# Designing a minibinder against V-type ATP synthase subunit F

The surface covered by this binder was a largely hydrophobic patch, with beta strands for a floor and helices and loops along its sides. It belonged to subunit F of the V-type ATP synthase from Desulfurococcales.

Target sequence: MTAIKEEKVLVIGDPAICLIGAAAGSDFYIFRDNCEELLNYIRENIGIYGVYIVSRNVINKCKDISSELNKLDALIVIIDSPETLKKIKPKEYYEELMMKYVGMKINL

Starting binder, 71 residues: SRLLRLTLLAFPMYQIFMANPDMTDEDFEEFAREVREAFYEEAGGGDQEVIATGYRVAAGFRELHEERKAQ

Folding the sequences together gives this model.
């Protein structure tokens, strides 16, 4: 390993999004509708994660979370409601996200 | 930033999965194949850890698929 500080990713959301995050290799926090608990967790772990992936419903439920996340020196990715997606193939959407957050065109 | 790339690859798949709650088993098998193919393509023809991640992510979706069928 050539980098001491790898970008660690924390996924915050329901058990399903957390399962997929874990499968992809991220850490996770299962949100149980307790905003104060989540705030404490974030504060206790400042500096650990370079990327936070947060479901929209967490942001909607916990207004203080958005403010706290914006103070971090980290990339914040908000995962929107599925109802806004249509017939999108996974690779095409992935390329859009990479362009949006990383500025990369993914090519084989 | 390998972890970032793989995580960002997985979440569009999650969103598509959640947007299609009525997947049949046939729909799911095609979806799972697309998941594995996307990670295989991301692996650039040789990164075995990325390929293995694709299988883990597809297995995670299978667990979710079976769980929501049982409801």
């Amino acid at each position: 390993m050539t980098a001491i500080k790898e970008e660690k990713v924390l996924v915050i959301g329901d058990p399903a999004i957390c399962l997929i995050g874990a499968a992809a290799g991220s850490d996770f926090y299962i949100f149980r509708d307790n905003c104060e608990e989540l705030l404490n967790y974030i504060r206790e772990n400042i500096g650990i994660y370079g990327v936070y992936i947060v479901s929209r419903n967490v942001i909607n439920k916990c207004k203080d979370i958005s403010s706290e996340l914006n103070k971090l020196d980290a990339l914040i990715v908000i995962i929107d409601s599925p109802e806004t997606l249509k017939k999108i193939k996974p690779k095409e959407y992935y390329e859009e996200l990479m362009m949006k957050y990383v500025g990369m065109k993914i090519n084989l | 930033s390998r972890l970032l790339r793989l995580t960002l690859l997985a979440f569009p798949m999650y969103q598509i999965f959640m947007a299609n709650p009525d997947m049949t088993d046939e729909d799911f098998e095609e979806f799972a194949r697309e998941v594995r193919e996307a990670f295989y393509e991301e692996a650039g023809g040789g990164d075995q850890e990325v390929i293995a991640t694709g299988y883990r992510v597809a297995a995670g979706f299978r667990e979710l698929h079976e769980e929501r069928k049982a409801q």

The binder laid its first helix across the patch, while its second and third helices reached the flanks. Each round made a pair of replacements in the incumbent, the best design up to then. All structures and effects on binding were computational judgments of a modelled interface, and none was measured.

## The flanking helices and their neighbours

Round one made E41Y in helix 2 and R56Y in helix 3, and was predicted to be neutral. Binder E41 had formed a salt bridge with target K91, whereas the tyrosine found no lasting partner. Binder R56 had hydrogen-bonded to the backbone of target A23, and Y56 simply rested against that residue. Neither polar link seemed essential, and the starting design remained the incumbent.

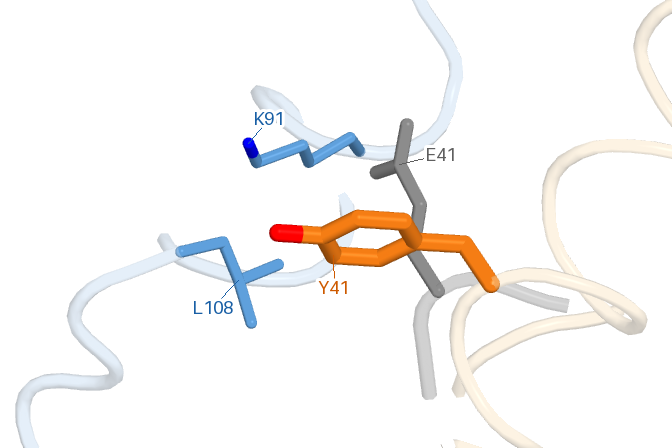
E41Y near target K91 and L108, with the old side chain gray, the new one orange and target residues blue. Each close-up shows one of several predicted models, with close polar atoms joined by dashes; the text goes by what most predictions agree on, which may be fewer bonds.

Round two, A19V in helix 1 with V57M in helix 3, came out behind in the prediction. Valine firmed up a faint contact with target P82. Methionine kept the original valine's partners, target A23 and A24, and added I20, but binder F11 lost target G21. Perhaps the longer side chain nudged the helices out of place. The pair was dropped.

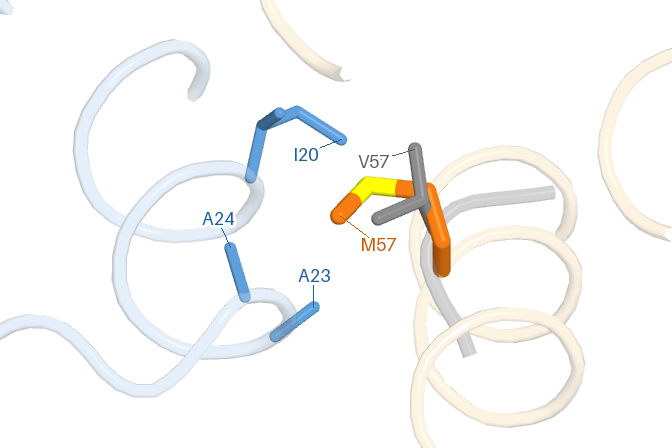
V57M with target I20, A23 and A24.

Round three combined L3I, near the start of helix 1, with V57L, and ranked worse. Isoleucine kept target V9 and G25, traded K8 for S26, and made a backbone hydrogen bond to E6. Leucine left target A24 for L19 and I20, while helix 1 lost contacts with target G21, V77 and L97. As with methionine, a larger residue at binder position 57 may have fitted poorly, and the incumbent stood.

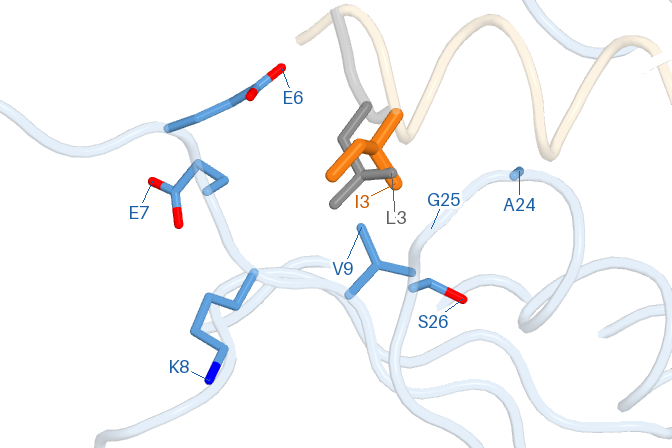
L3I beside target E6 to V9 and A24 to S26.

In round four, Y14M in helix 1 and L64M in helix 3 were predicted to be strongly deleterious. Binder M64 touched the same target residues as the leucine had: A16, L19 and I20. Binder M14 still lay against target A16 and I17 and gained I20, but could not supply the tyrosine's hydrogen bond to target D14. That loss was the likelier reason for the rejection.

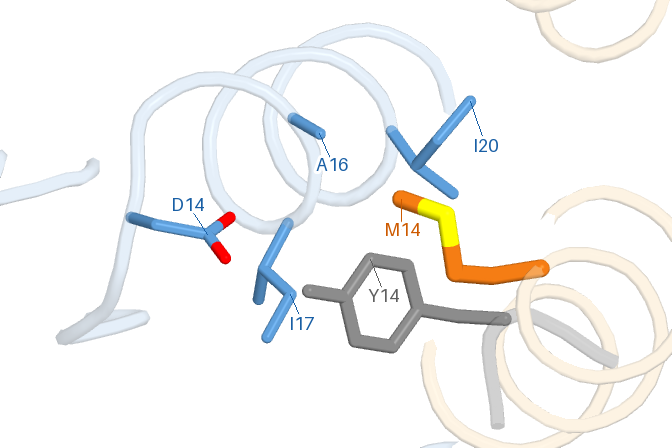
Y14M with target D14, A16, I17 and I20.

## Helix 1 and the strand floor

Round five brought L3D and M13Y, both in helix 1, and came out ahead in the prediction. Aspartate gave up the leucine's contacts with target K8 and V9, keeping only G25. Tyrosine lay against target P90, as methionine had. Binder T7 gained a hydrogen bond to target S26, and binder P12 reached P90. Aspartate often stabilizes the start of a helix, and aromatic rings stack well on proline, so either could have helped. This design became the incumbent.

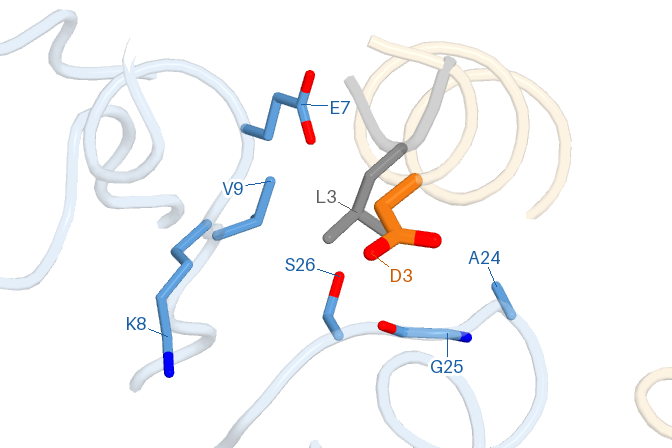
L3D beside target E7 to V9 and A24 to S26.

R5E and L8Y, in round six, were expected to hurt. Binder R5 had only grazed the target, and glutamate made no persistent contact. Binder L8 had nestled against target Y94, L97 and M98, but tyrosine turned to V77 and M104, and binder E42 lost its hydrogen bond to target Y94. Leucine probably suited that hydrophobic helix face better. Neither replacement was kept.

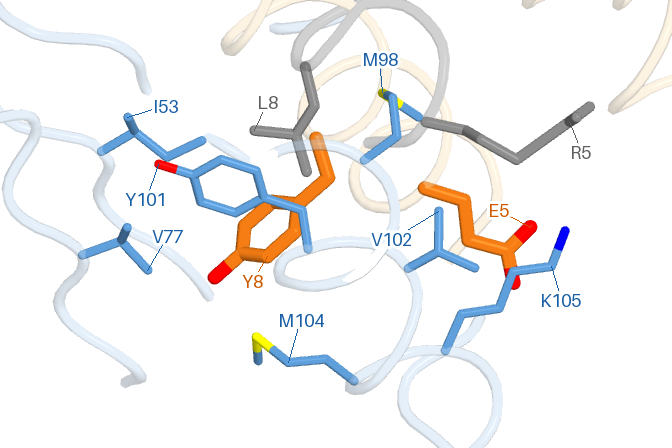
L8Y and R5E, with target residues including V77, M98 and M104.

Round seven, F11L with A19I, was predicted to improve binding. In the middle of the patch, binder F11 had touched target V11, I17, I20, G21, I53 and I79, and leucine kept just I17, I53 and I79. Farther along helix 1, isoleucine made a firmer contact with target P82 than alanine had. The smaller residue at position 11 may have let the helix settle more comfortably. Both replacements were carried forward.

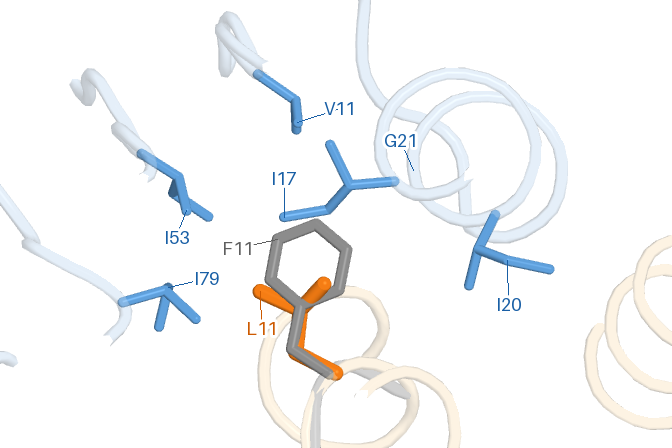
F11L among target V11, I17, I20, G21, I53 and I79.

Round eight tried L11E and, in helix 2, E42D, with no clear predicted change. Glutamate at position 11 left target I17 and I53, stayed against I79 and hydrogen-bonded to Y93. The shorter D42 lost the bond that binder E42 had made to target Y94. The new polar partner may have offset the cost of placing a charge among hydrophobic residues. The incumbent stayed.

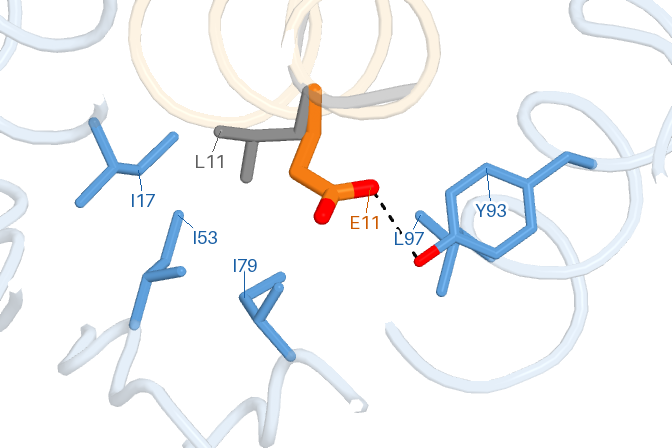
L11E with target I17, I53, I79, Y93 and L97.

With T7W and L9I, round nine ranked far worse. Tryptophan gave up the threonine's hydrogen bond to target S26 and spread across V11, I17, I20, G21 and I53, while binder L11 lost target I17 and I53. Binder I9 also lacked the leucine's contact with target Y94. The large ring appeared to crowd out its neighbour, and the pair was discarded.

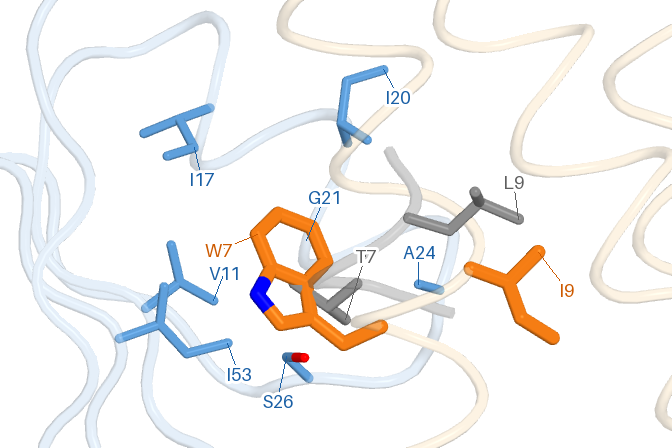
T7W and L9I, with target residues including V11, I17, S26 and I53.

## Helix 1 and the edges of the patch

Round ten made Q15A and I19A, toward the far end of helix 1, and was predicted to be beneficial. Binder Q15 had hydrogen-bonded to the backbone of target D80 and touched L85 and Y93; alanine retained only L85. The restored A19 met target P82 and K86, and binder M18 gained target A16. Small, helix-favoring residues may have allowed a closer approach. This became the new incumbent.

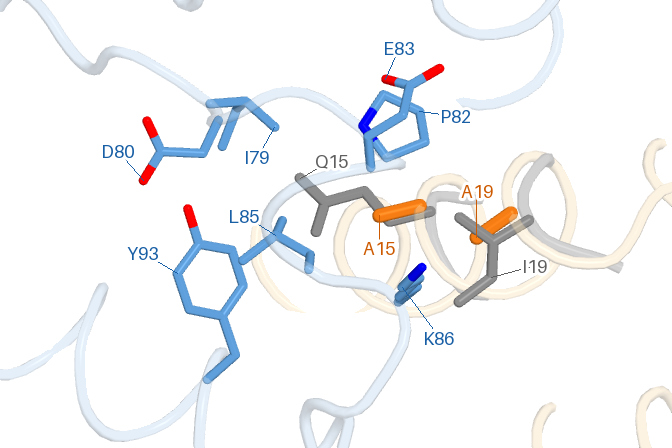
Q15A and I19A near target D80, P82, L85, K86 and Y93.

L8K and L11Y followed in round eleven and fell far behind in the prediction. Lysine abandoned the leucine's contacts with target Y94 and L97. Tyrosine kept target I79 and hydrogen-bonded to the backbone of D80, but lost I17 and I53, and the whole binder shifted. Disturbing both hydrophobic anchors at once probably unseated the helix, and the incumbent held.

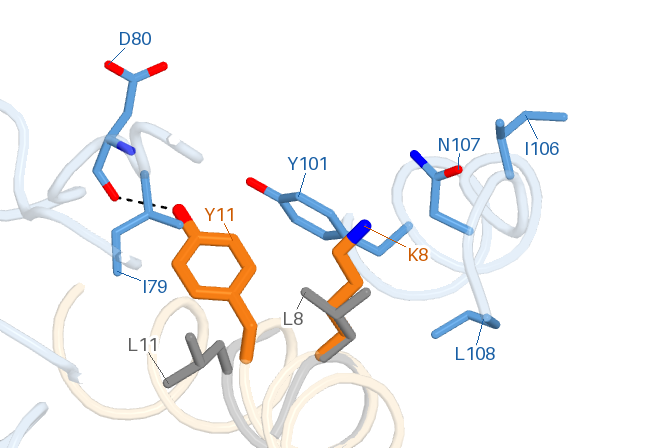
L11Y and L8K, with the old binder laid onto the new pose and target residues including I79, D80 and Y101.

Round twelve placed S1Y and R2Y at the binder's amino terminus and was expected to impair binding. Binder Y1 exchanged the serine's contact with target E7 for a backbone-to-backbone hydrogen bond with target K5. Position 2 had no regular partner before or after. The contacts did little to explain the result, and the tyrosines were not kept.

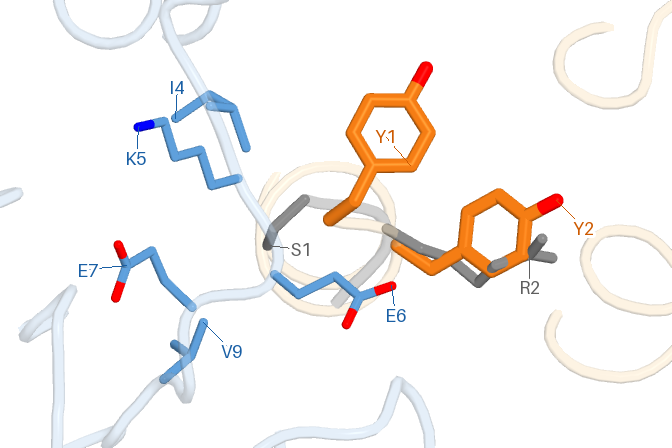
S1Y and R2Y near target I4, K5, E6, E7 and V9.

Round thirteen paired S1I with P12F and ranked much worse. Isoleucine left target E7 and only brushed V102. Binder P12 had sat against target P90, Y93 and Y94, whereas phenylalanine traded Y93 for K91. Binder Y13 lost target P90, and binder Y14 lost its bond to target D14. Replacing the compact proline may have disturbed this whole turn of helix, and the incumbent remained.

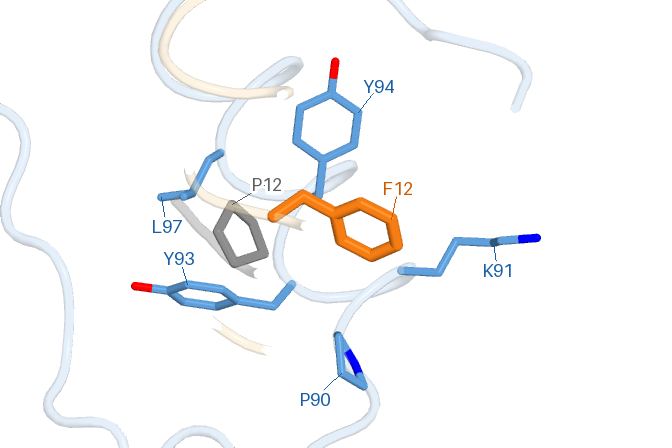
P12F with target P90, K91, Y93, Y94 and L97.

## The middle turns of helix 1

In round fourteen, Y13W and Y14F were predicted to impair binding severely. Tryptophan kept the tyrosine's contact with target P90. Binder F14, lacking a hydroxyl, stayed against target A16 and I17 and gained I20, but lost P82 and the hydrogen bond to D14. The echo of round four pointed to that hydroxyl, although the tryptophan could have contributed. Both were set aside.

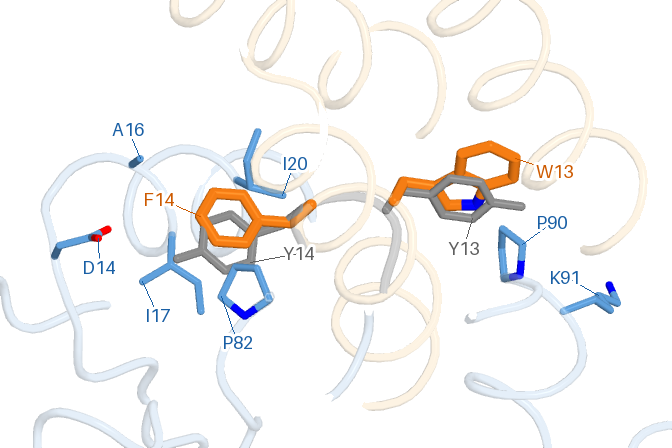
Y14F and Y13W, with target residues including D14, A16, I17 and P90.

Round fifteen, R5W with L11F, also came out far behind in the prediction. Tryptophan touched target M98, as arginine had. The returning phenylalanine added target V11 and I20 to the leucine's partners, yet binder D3, M18 and A19 lost contacts toward both ends of the helix. This fitted the idea that a ring at position 11 propped the helix up, without ruling out an effect of R5W. The incumbent was unchanged.

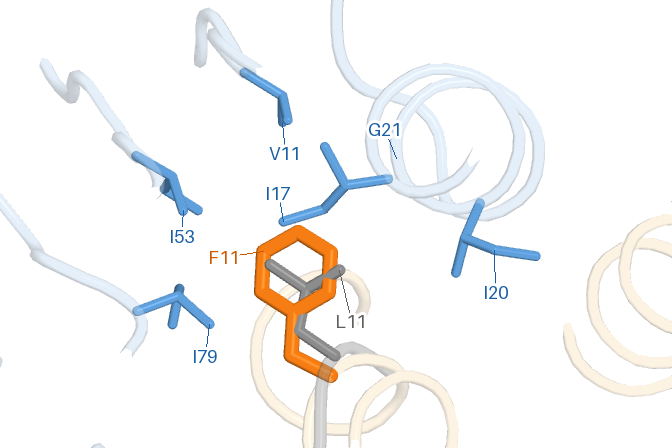
L11F among target V11, I17, I20, G21, I53 and I79.

P12L and Y14F made up round sixteen, and were expected to hurt substantially. Leucine kept target Y94 but exchanged P90 and Y93 for K91 and L108. Phenylalanine again lacked the bond to target D14, and binder L8 and L9 lost target L97 and Y94, respectively. Each replacement removed a suspected anchor, so their effects could not be separated. Neither was retained.

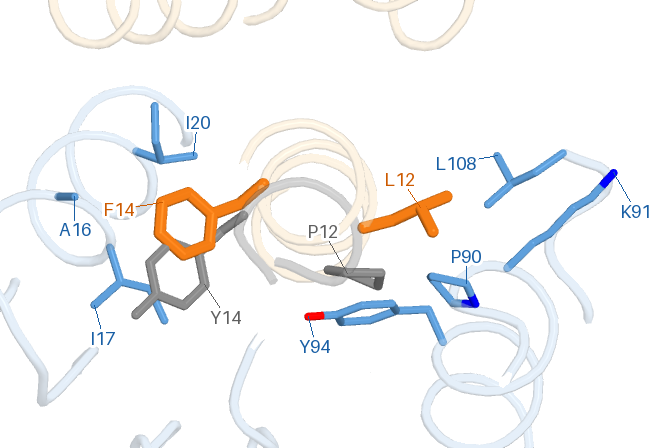
Y14F and P12L, with target residues including A16, I17, P90, Y94 and L108.

Round seventeen introduced L11I and A15I, and ranked about level with the incumbent. Binder I11 kept target I17 and I79 and traded I53 for L97. Binder I15 added target I88 and Y93 to the alanine's L85, while binder A19 lost target P82 and K86. Gains and losses may have cancelled, and the incumbent stayed.

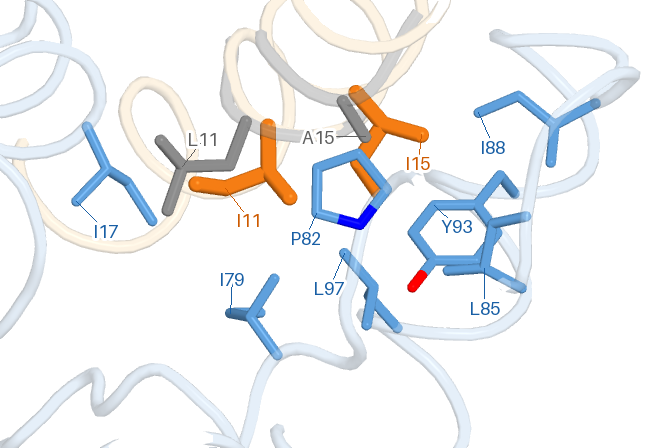
L11I and A15I, with target residues including I17, I79, L85, I88 and Y93.

## The interface as a whole

The best design overall came from round ten. It carried L3D, F11L, M13Y and Q15A, with position 19 back at alanine. It ranked far better than the start, and its interface was predicted with confidence.

Final binder: SRDLRLTLLALPYYAIFMANPDMTDEDFEEFAREVREAFYEEAGGGDQEVIATGYRVAAGFRELHEERKAQ

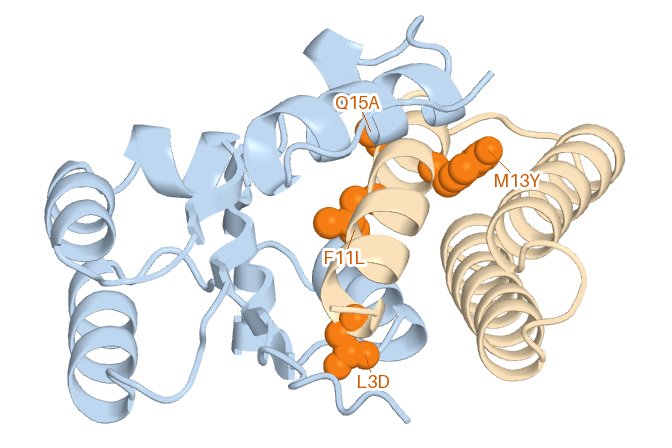
The final complex, with the target pale blue, the binder pale orange and side chains that differ from the start as orange spheres.

Since replacements always came in pairs, the preferences of single positions were inferences. The predictions favored an interface carried by helix 1, with a medium-sized, non-aromatic residue at binder position 11 against target I17, I53 and I79. Leucine served well there, and isoleucine and even glutamate were tolerated in their pairings. Binder L8 and the compact P12 suited the target helix bearing Y93, Y94 and L97. Binder position 14 called for tyrosine, as every design lacking its hydrogen bond to target D14 ranked far worse.

Around that core, the predictions favored a small polar residue at binder position 7 near target S26, valine at 57 against target A23 and A24, and alanines at 15 and 19, though isoleucine was accommodated at either. Aspartate at 3 and tyrosine at 13 were favored together. They argued against large rings at binder positions 7, 8, 11 and 12, a charge at 8, and longer side chains at 57. On this target, added contacts often came at the expense of those that appeared to keep the main helix seated.